User: A glutamine on one of the target's helices sits in the middle of this nanobody's footprint. The target is a putative Se/S carrier protein-like domain-containing protein from Photobacterium, possibly just one domain of it.

The target sequence is: MEDSVTYIITFNSSHQALKAESKLKKAALLPKLISSPRAISSKCGFCIALEKCDWPNMTDTLKQLNVEYTHLYTRKLLNGVKHYDQQD

The starting nanobody is: QVQLVESGGGLVQAGGSLRLSCAASGSILSFKISGWYRQAPGKERELVAAILSDGDTNYADSVKGRFTISRDNAKNTVYLQMNSLKPEDTAVYYCNFGRVVYGPPTYRIERYWGKGTPVTVSS

A model of the two together, with the target as the first chain:
Amino acid sequence: MEDSVTYIITFNSSHQALKAESKLKKAALLPKLISSPRAISSKCGFCIALEKCDWPNMTDTLKQLNVEYTHLYTRKLLNGVKHYDQQD
Amino acid sequence: QVQLVESGGGLVQAGGSLRLSCAASGSILSFKISGWYRQAPGKERELVAAILSDGDTNYADSVKGRFTISRDNAKNTVYLQMNSLKPEDTAVYYCNFGRVVYGPPTYRIERYWGKGTPVTVSS
């Protein structure tokens, strides 16, 4: 059984987050707009989650889609605890 | 299985032009993401230009105004028109197609890469 891996994308503003959501949807990705986890600061209070995406291609995909964002994290669930690793 | 064949690379003098082609062995309609990357010796691979299935484009700052990406779905081909070439454009150029694949329990980006076409720009 593999660890659950989720990408979390942070933003400077809700406008930036909504633009990113639109671009990700156009590429047939499944973005979920979520409240920022307490372990991750985001100025707009919202992040985008992408679950079960192919790693490590996400940074390249974001560049190809011209998605503006602040940081990219992976979230893993290890022994029932969420761990966040910044990728950029 | 999709095979990608790049062509159009070669040796050219600074200020010259080349047109790269990336032909797919089958339909590219399922690929929402496509583009060109390059890798110079001793450097990391970098995005040069991207084109989405809806026609949106994105370019690296270093090539804006000089390079144009286009996509022909009928010919299953993506092109890179490279004008005003500079020695720093010397690299192996790779095309790439990407699509999202739903294969429970996952969603993933399936990517296909060409083998590369070398471009050399001499002074």
């Amino acid at each position: 059984m593999e660890d659950s891996v989720t990408y979390i994308i942070t933003f400077n503003s809700s406008h930036q987050a909504l633009k990113a959501e639109s671009k990700l949807k156009k590429a047939a990705l499944l973005p979920k707009l979520i409240s920022s986890p307490r372990a991750i600061s985001s100025k707009c209070g919202f992040c985008i989650a992408l679950e079960k995406c192919d790693w490590p291609n996400m940074t390249d995909t974001l560049k190809q889609l011209n998605v503006e964002y602040t940081h990219l994290y992976t979230r893993k669930l290890l022994n029932g605890v969420k761990h966040y690793d910044q990728q950029d | 299985q999709v095979q990608l064949v790049e062509s159009g690379g070669g040796l050219v003098q600074a200020g010259g032009s080349l047109r790269l082609s990336c032909a797919a062995s089958g339909s590219i309609l399922s690929f929402k993401i496509s583009g060109w990357y390059r890798q110079a010796p001793g450097k990391e691979r970098e995005l040069v230009a991207a084109i989405l299935s809806d026609g949106d484009t994105n370019y690296a700052d270093s090539v804006k105004g000089r390079f144009t990406i286009s996509r022909d779905n009928a010919k299953n081909t993506v092109y890179l028109q490279m004008n005003s070439l500079k020695p720093e454009d010397t690299a192996v150029y790779y095309c790439n197609f990407g699509r999202v694949v739903y294969g429970p329990p996952t969603y993933r980006i399936e990517r296909y890469w060409g083998k590369g076409t070398p471009v050399t720009v001499s002074s």

How do they meet?

Advisor: That glutamine is Q64, surrounded by the binder's I33, Y37, L47, A50, N96 and R111, numbered sequentially rather than by an antibody scheme. CDR3 also reaches the target's loops around L29 and K52. All structures and outcomes here are computed predictions of the interface, not measurements. Each variant is built on and compared with the incumbent, the best design so far.

User: What does R to K at position 108, in CDR3, do?

Advisor: Predicted binding is unchanged. Arginine lies against the target's D54, while lysine finds no lasting partner. Elsewhere, the binder's Y102 gains a hydrogen bond to the backbone of target A28.

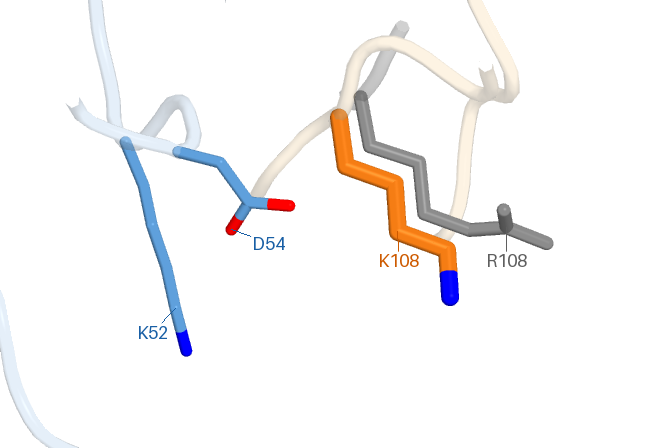
R to K at 108 with target K52 and D54; in close-ups, the old side chain is gray, the new one orange and target residues blue. Each close-up shows one of several predicted models, with close polar atoms joined by dashes; the description keeps to bonds found in a majority of the models.

User: And R to S at the same position?

Advisor: Again, predicted binding holds level. Serine only grazes target D54, suggesting that a long, positive side chain is dispensable here. The binder's Y37 and Y102 gain hydrogen bonds, while its R111 leaves target N57.

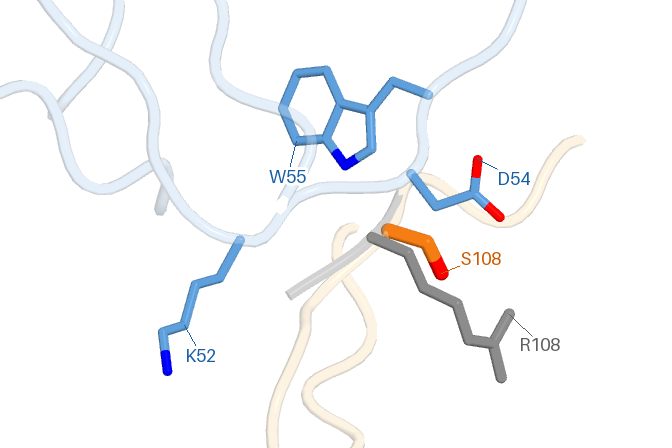
R to S at 108 with target K52, D54 and W55.

User: What about N to D at position 58, in CDR2?

Advisor: This is expected to reduce affinity sharply. Asparagine hydrogen-bonds to the backbone of target K63 and rests against N66. Aspartate cannot donate such a bond, a possible explanation, though the variant has no reliable pose to check.

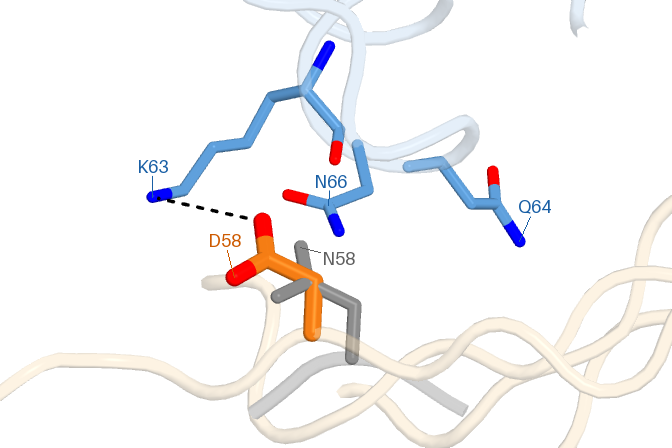
N to D at 58 with target K63, Q64 and N66.

User: How does T to Y at position 106, in CDR3, fare?

Advisor: It leaves predicted binding about the same. Tyrosine keeps threonine's contact with target K52 and extends to S4, and the Y102 hydrogen bond appears again. There seems to be room for a ring, but little reward.

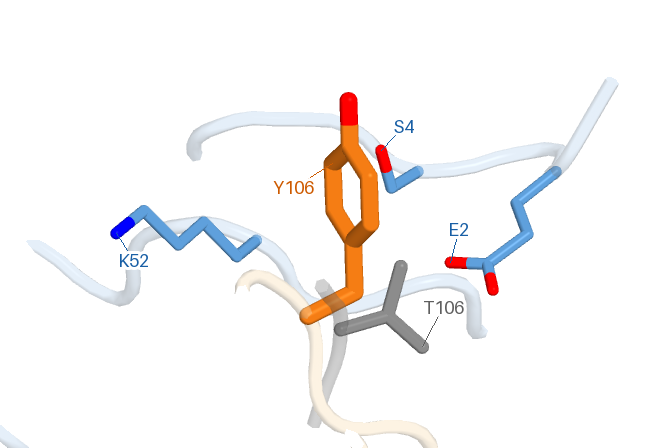
T to Y at 106 with target E2, S4 and K52.

User: And V to Y at position 100, also in CDR3?

Advisor: Predicted binding is greatly reduced. Valine nestles against the target's A28 and L29, a nonpolar spot that may be too tight for tyrosine. That is an inference, since the variant cannot be placed with confidence.

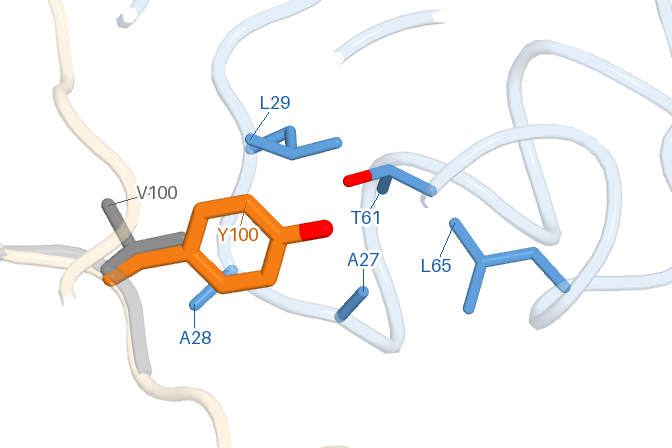
V to Y at 100, laid onto the earlier design's pose, with target A27, A28, L29, T61 and L65.

User: What does N to Y at position 58 give?

Advisor: The mutation is expected to reduce affinity, and the pose is uncertain. Like aspartate, tyrosine removes the small amide that reaches the backbone of target K63, so the site probably needs both that size and that bonding ability.

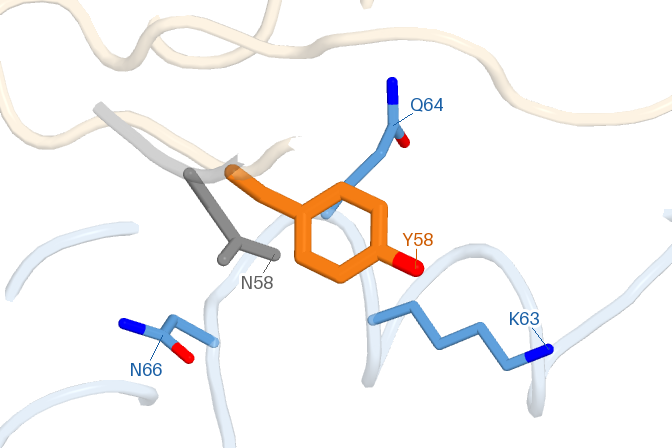
N to Y at 58 with target K63, Q64 and N66.

User: What about R to K at position 111, in CDR3?

Advisor: Predicted binding is improved, and this variant becomes the incumbent. Lysine retains arginine's hydrogen bonds to target T61 and Q64 and trades contact with N57 for a salt bridge to D60. The binder's framework Y37 also gains hydrogen bonds to D60 and Q64. The compact charged tip may fit this polar cluster better than arginine's broad one.

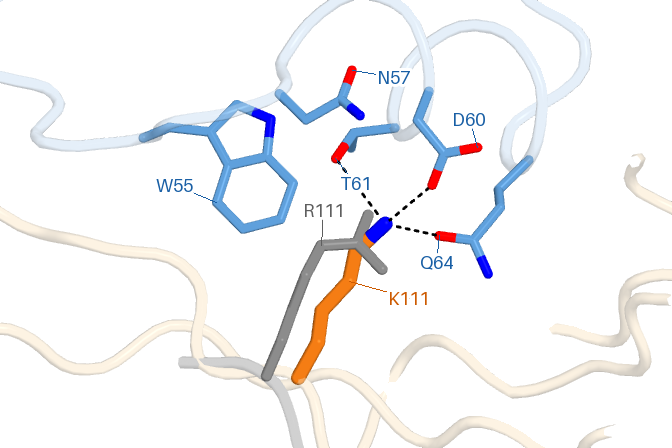
R to K at 111 with target W55, N57, D60, T61 and Q64.

User: And L to M at position 52, in CDR2?

Advisor: No real change in affinity is expected. Methionine touches target L65, as leucine does, and also reaches A27. Either hydrophobic side chain appears to cover this patch adequately, so leucine stays.

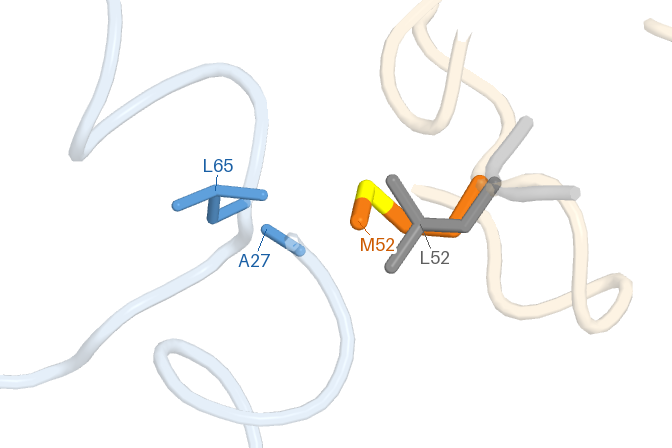
L to M at 52 with target A27 and L65.

User: How about I to Y at position 33, in CDR1?

Advisor: A large drop in affinity is predicted. Isoleucine fits against the target's A27, Q64 and L65. Tyrosine yields no trustworthy pose, perhaps because its long, flat ring cannot reproduce that fit.

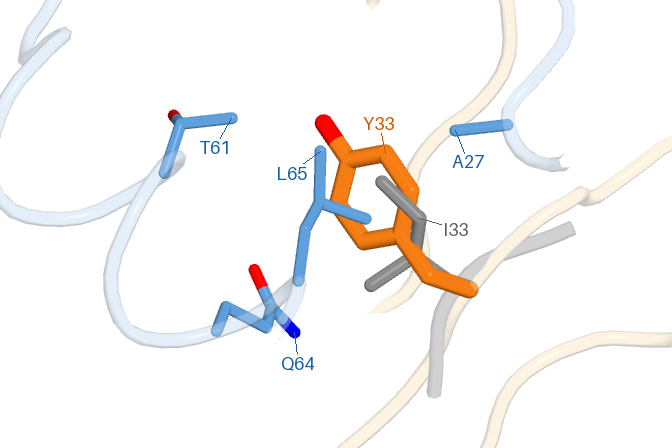
I to Y at 33 with target A27, T61, Q64 and L65.

User: What does P to A at position 105, in CDR3, do?

Advisor: It is expected to enhance affinity, so A105 joins K111 in the incumbent. The contacts do not explain this: both residues merely brush target K52, and the binder's K111 loses its hydrogen bond to T61. Removing proline's backbone constraint may let the loop settle differently.

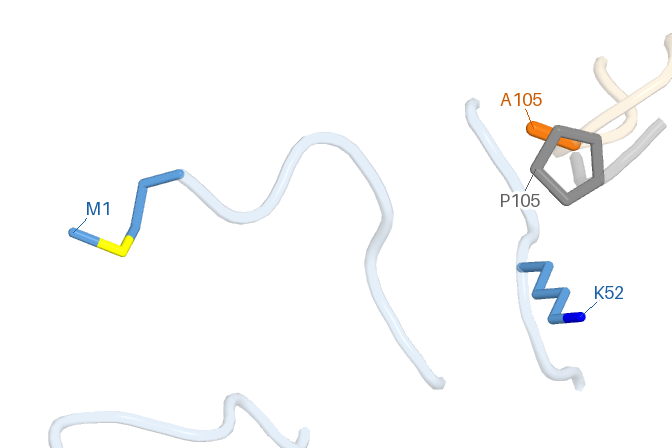
P to A at 105 with target M1 and K52.

User: And D to Y at position 56, in CDR2?

Advisor: Predicted binding is reduced by a wide margin. Aspartate only skims target K23; tyrosine skims K23, L65 and N66, while the binder's K111 loses touch with W55. Such faint contacts explain little, though losing a negative charge near a lysine could matter.

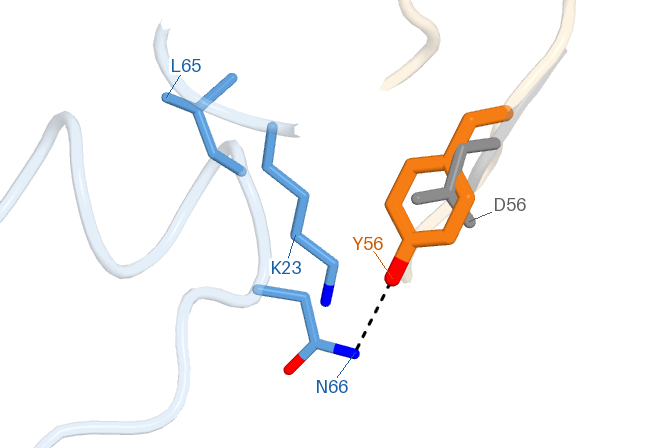
D to Y at 56 with target K23, L65 and N66.

User: What about I to M at position 109, in CDR3?

Advisor: Predicted binding is essentially unchanged. Isoleucine contacts target L29, W55 and T61, whereas methionine keeps only W55. The binder's Y107 picks up W55 as K111 leaves it. Isoleucine's particular shape seems unnecessary.

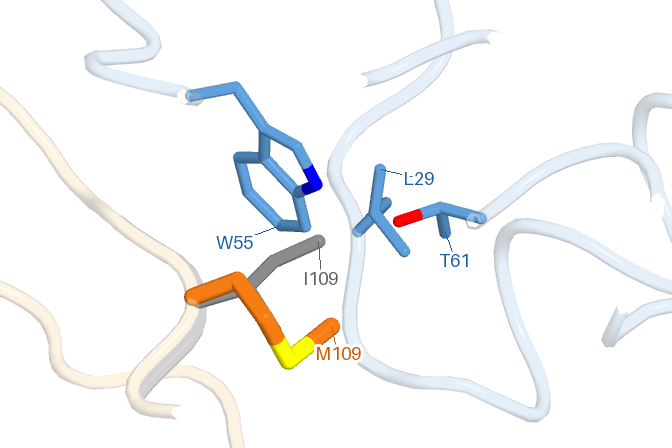
I to M at 109 with target L29, W55 and T61.

User: And D to N at the binder's position 54, in CDR2?

Advisor: Affinity is expected to fall steeply. This aspartate forms a salt bridge with target K26. Asparagine has a similar shape but no charge, which points to the ion pair, although its own pose is unresolved.

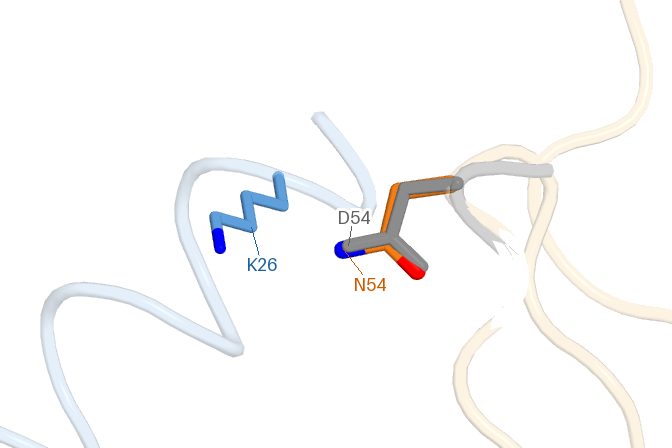
D to N at 54, laid onto the earlier design's pose, with target K26.

User: How does Y to D at position 107, in CDR3, turn out?

Advisor: Predicted binding is strongly reduced, with no dependable pose. Tyrosine lies across target L29, L30, K52 and C53, while its backbone hydrogen-bonds to those of K52 and D54. A small, charged aspartate probably cannot cover that largely nonpolar surface or steady the backbone pairing.

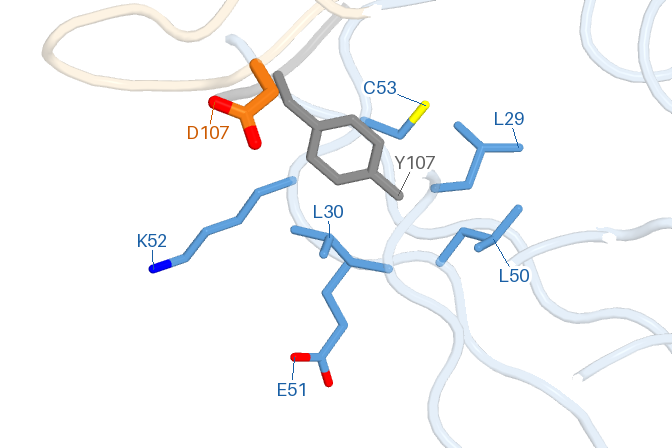
Y to D at 107, laid onto the earlier design's pose, with target L29, L30, L50, E51, K52 and C53.

User: What about D to G at the binder's position 54?

Advisor: This is expected to reduce affinity. The salt bridge with target K26 disappears, and glycine makes no stable contact. Both replacements here remove the charge, supporting its importance, though the contacts leave open why glycine costs less than asparagine.

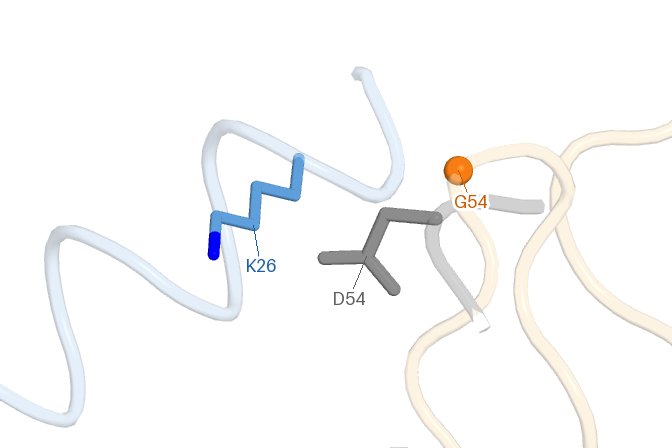
D to G at 54 with target K26.

User: And D to N at position 56?

Advisor: Predicted binding is much reduced. The light contact shifts from target K23 to K26, and the binder's D54 loses its salt bridge with K26. Taken with the tyrosine result, this suggests that D56 helps hold CDR2 near these lysines through charge or loop shape.

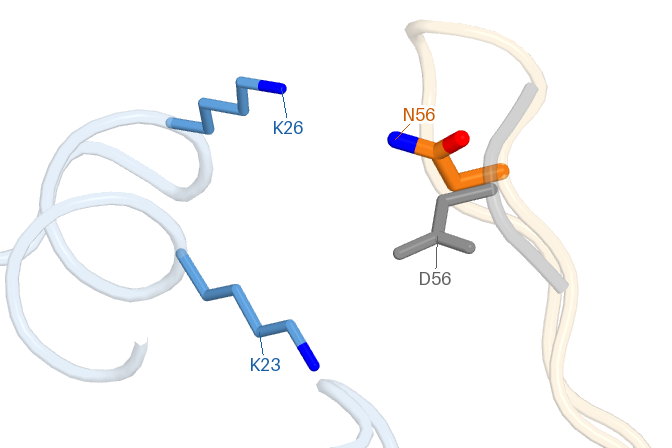
D to N at 56 with target K23 and K26.

User: What does I to A at position 33 do?

Advisor: It is expected to reduce affinity substantially. Alanine hardly reaches target Q64 and L65, and the binder's Y37 and L47 lose their hold on Q64 too. With both larger and smaller residues faring poorly, isoleucine seems to supply a fit that supports its neighbors.

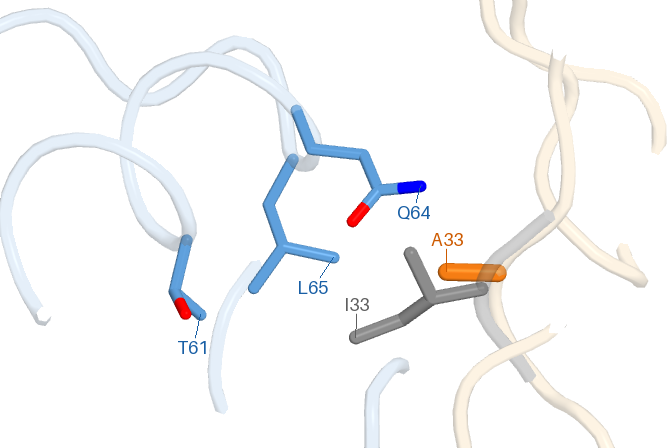
I to A at 33 with target T61, Q64 and L65.

User: How about I to Q at position 109?

Advisor: Predicted binding is improved, making this the incumbent. Glutamine keeps contact with target W55, gives up L29, hydrogen-bonds to T61 and gains a backbone-to-backbone bond with target D54. The binder's V100 shifts from L29 to W55, Y107 also meets W55, and K111 lets go of W55 and Q64. Since methionine brings no gain, the polar tip plausibly makes the difference.

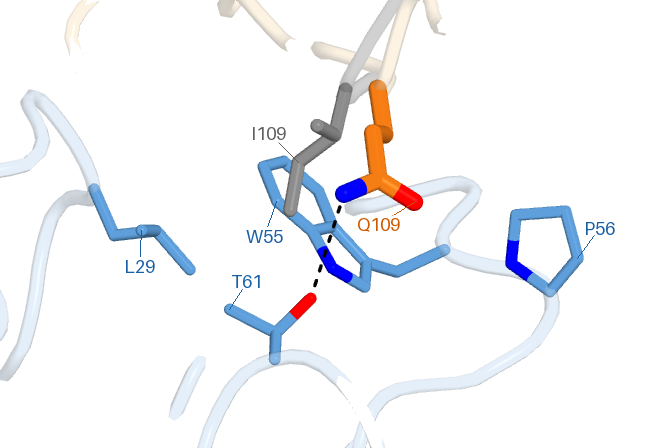
I to Q at 109 with target L29, W55, P56 and T61.

User: And N to D at position 96, at the base of CDR3?

Advisor: Predicted binding stays where it is, and asparagine is kept. Both residues hydrogen-bond to target Q64, probably because either offers an oxygen to accept a bond from its amide.

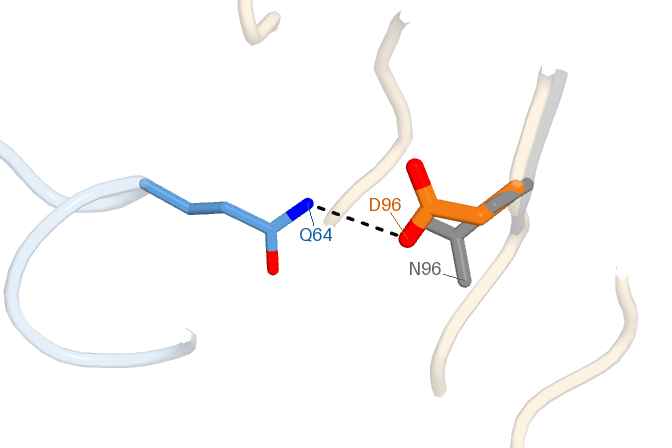
N to D at 96 with target Q64.

User: Which design is best overall?

Advisor: It carries R to K at 111, P to A at 105 and I to Q at 109. Its predicted binding is greatly improved over the start, and its interface is modelled with confidence.

Its sequence is: QVQLVESGGGLVQAGGSLRLSCAASGSILSFKISGWYRQAPGKERELVAAILSDGDTNYADSVKGRFTISRDNAKNTVYLQMNSLKPEDTAVYYCNFGRVVYGPATYRQEKYWGKGTPVTVSS

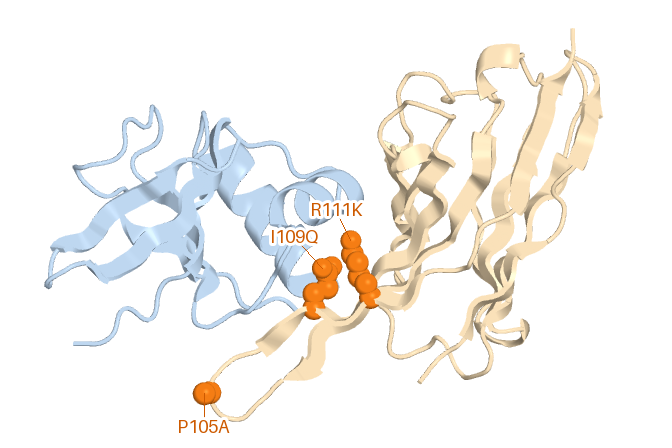
The whole final complex, with the target pale blue, the binder pale orange and side chains that differ from the start as orange spheres.

User: What does this target want from a binder?

Advisor: The predictions favor close packing around the target's Q64 and L65, with isoleucine at binder position 33, a medium hydrophobic residue at 52, and hydrogen bonds from Y37 and either asparagine or aspartate at 96. In CDR2, they favor asparagine at 58 for the target's K63 backbone and aspartates at 54 and 56 near its K26 and K23.

In CDR3, they favor compact valine at 100 beside target A28, tyrosine at 107 across L29 and L30, glutamine at 109 for T61, lysine at 111 for D60, and alanine over proline at 105. Positions 106 and 108 tolerate the changes tried.

The changes to avoid, by these predictions, are tyrosine at 33, 58 or 100, shrinking 33, aspartate at 58 or 107, and removing the charge at 54 or 56.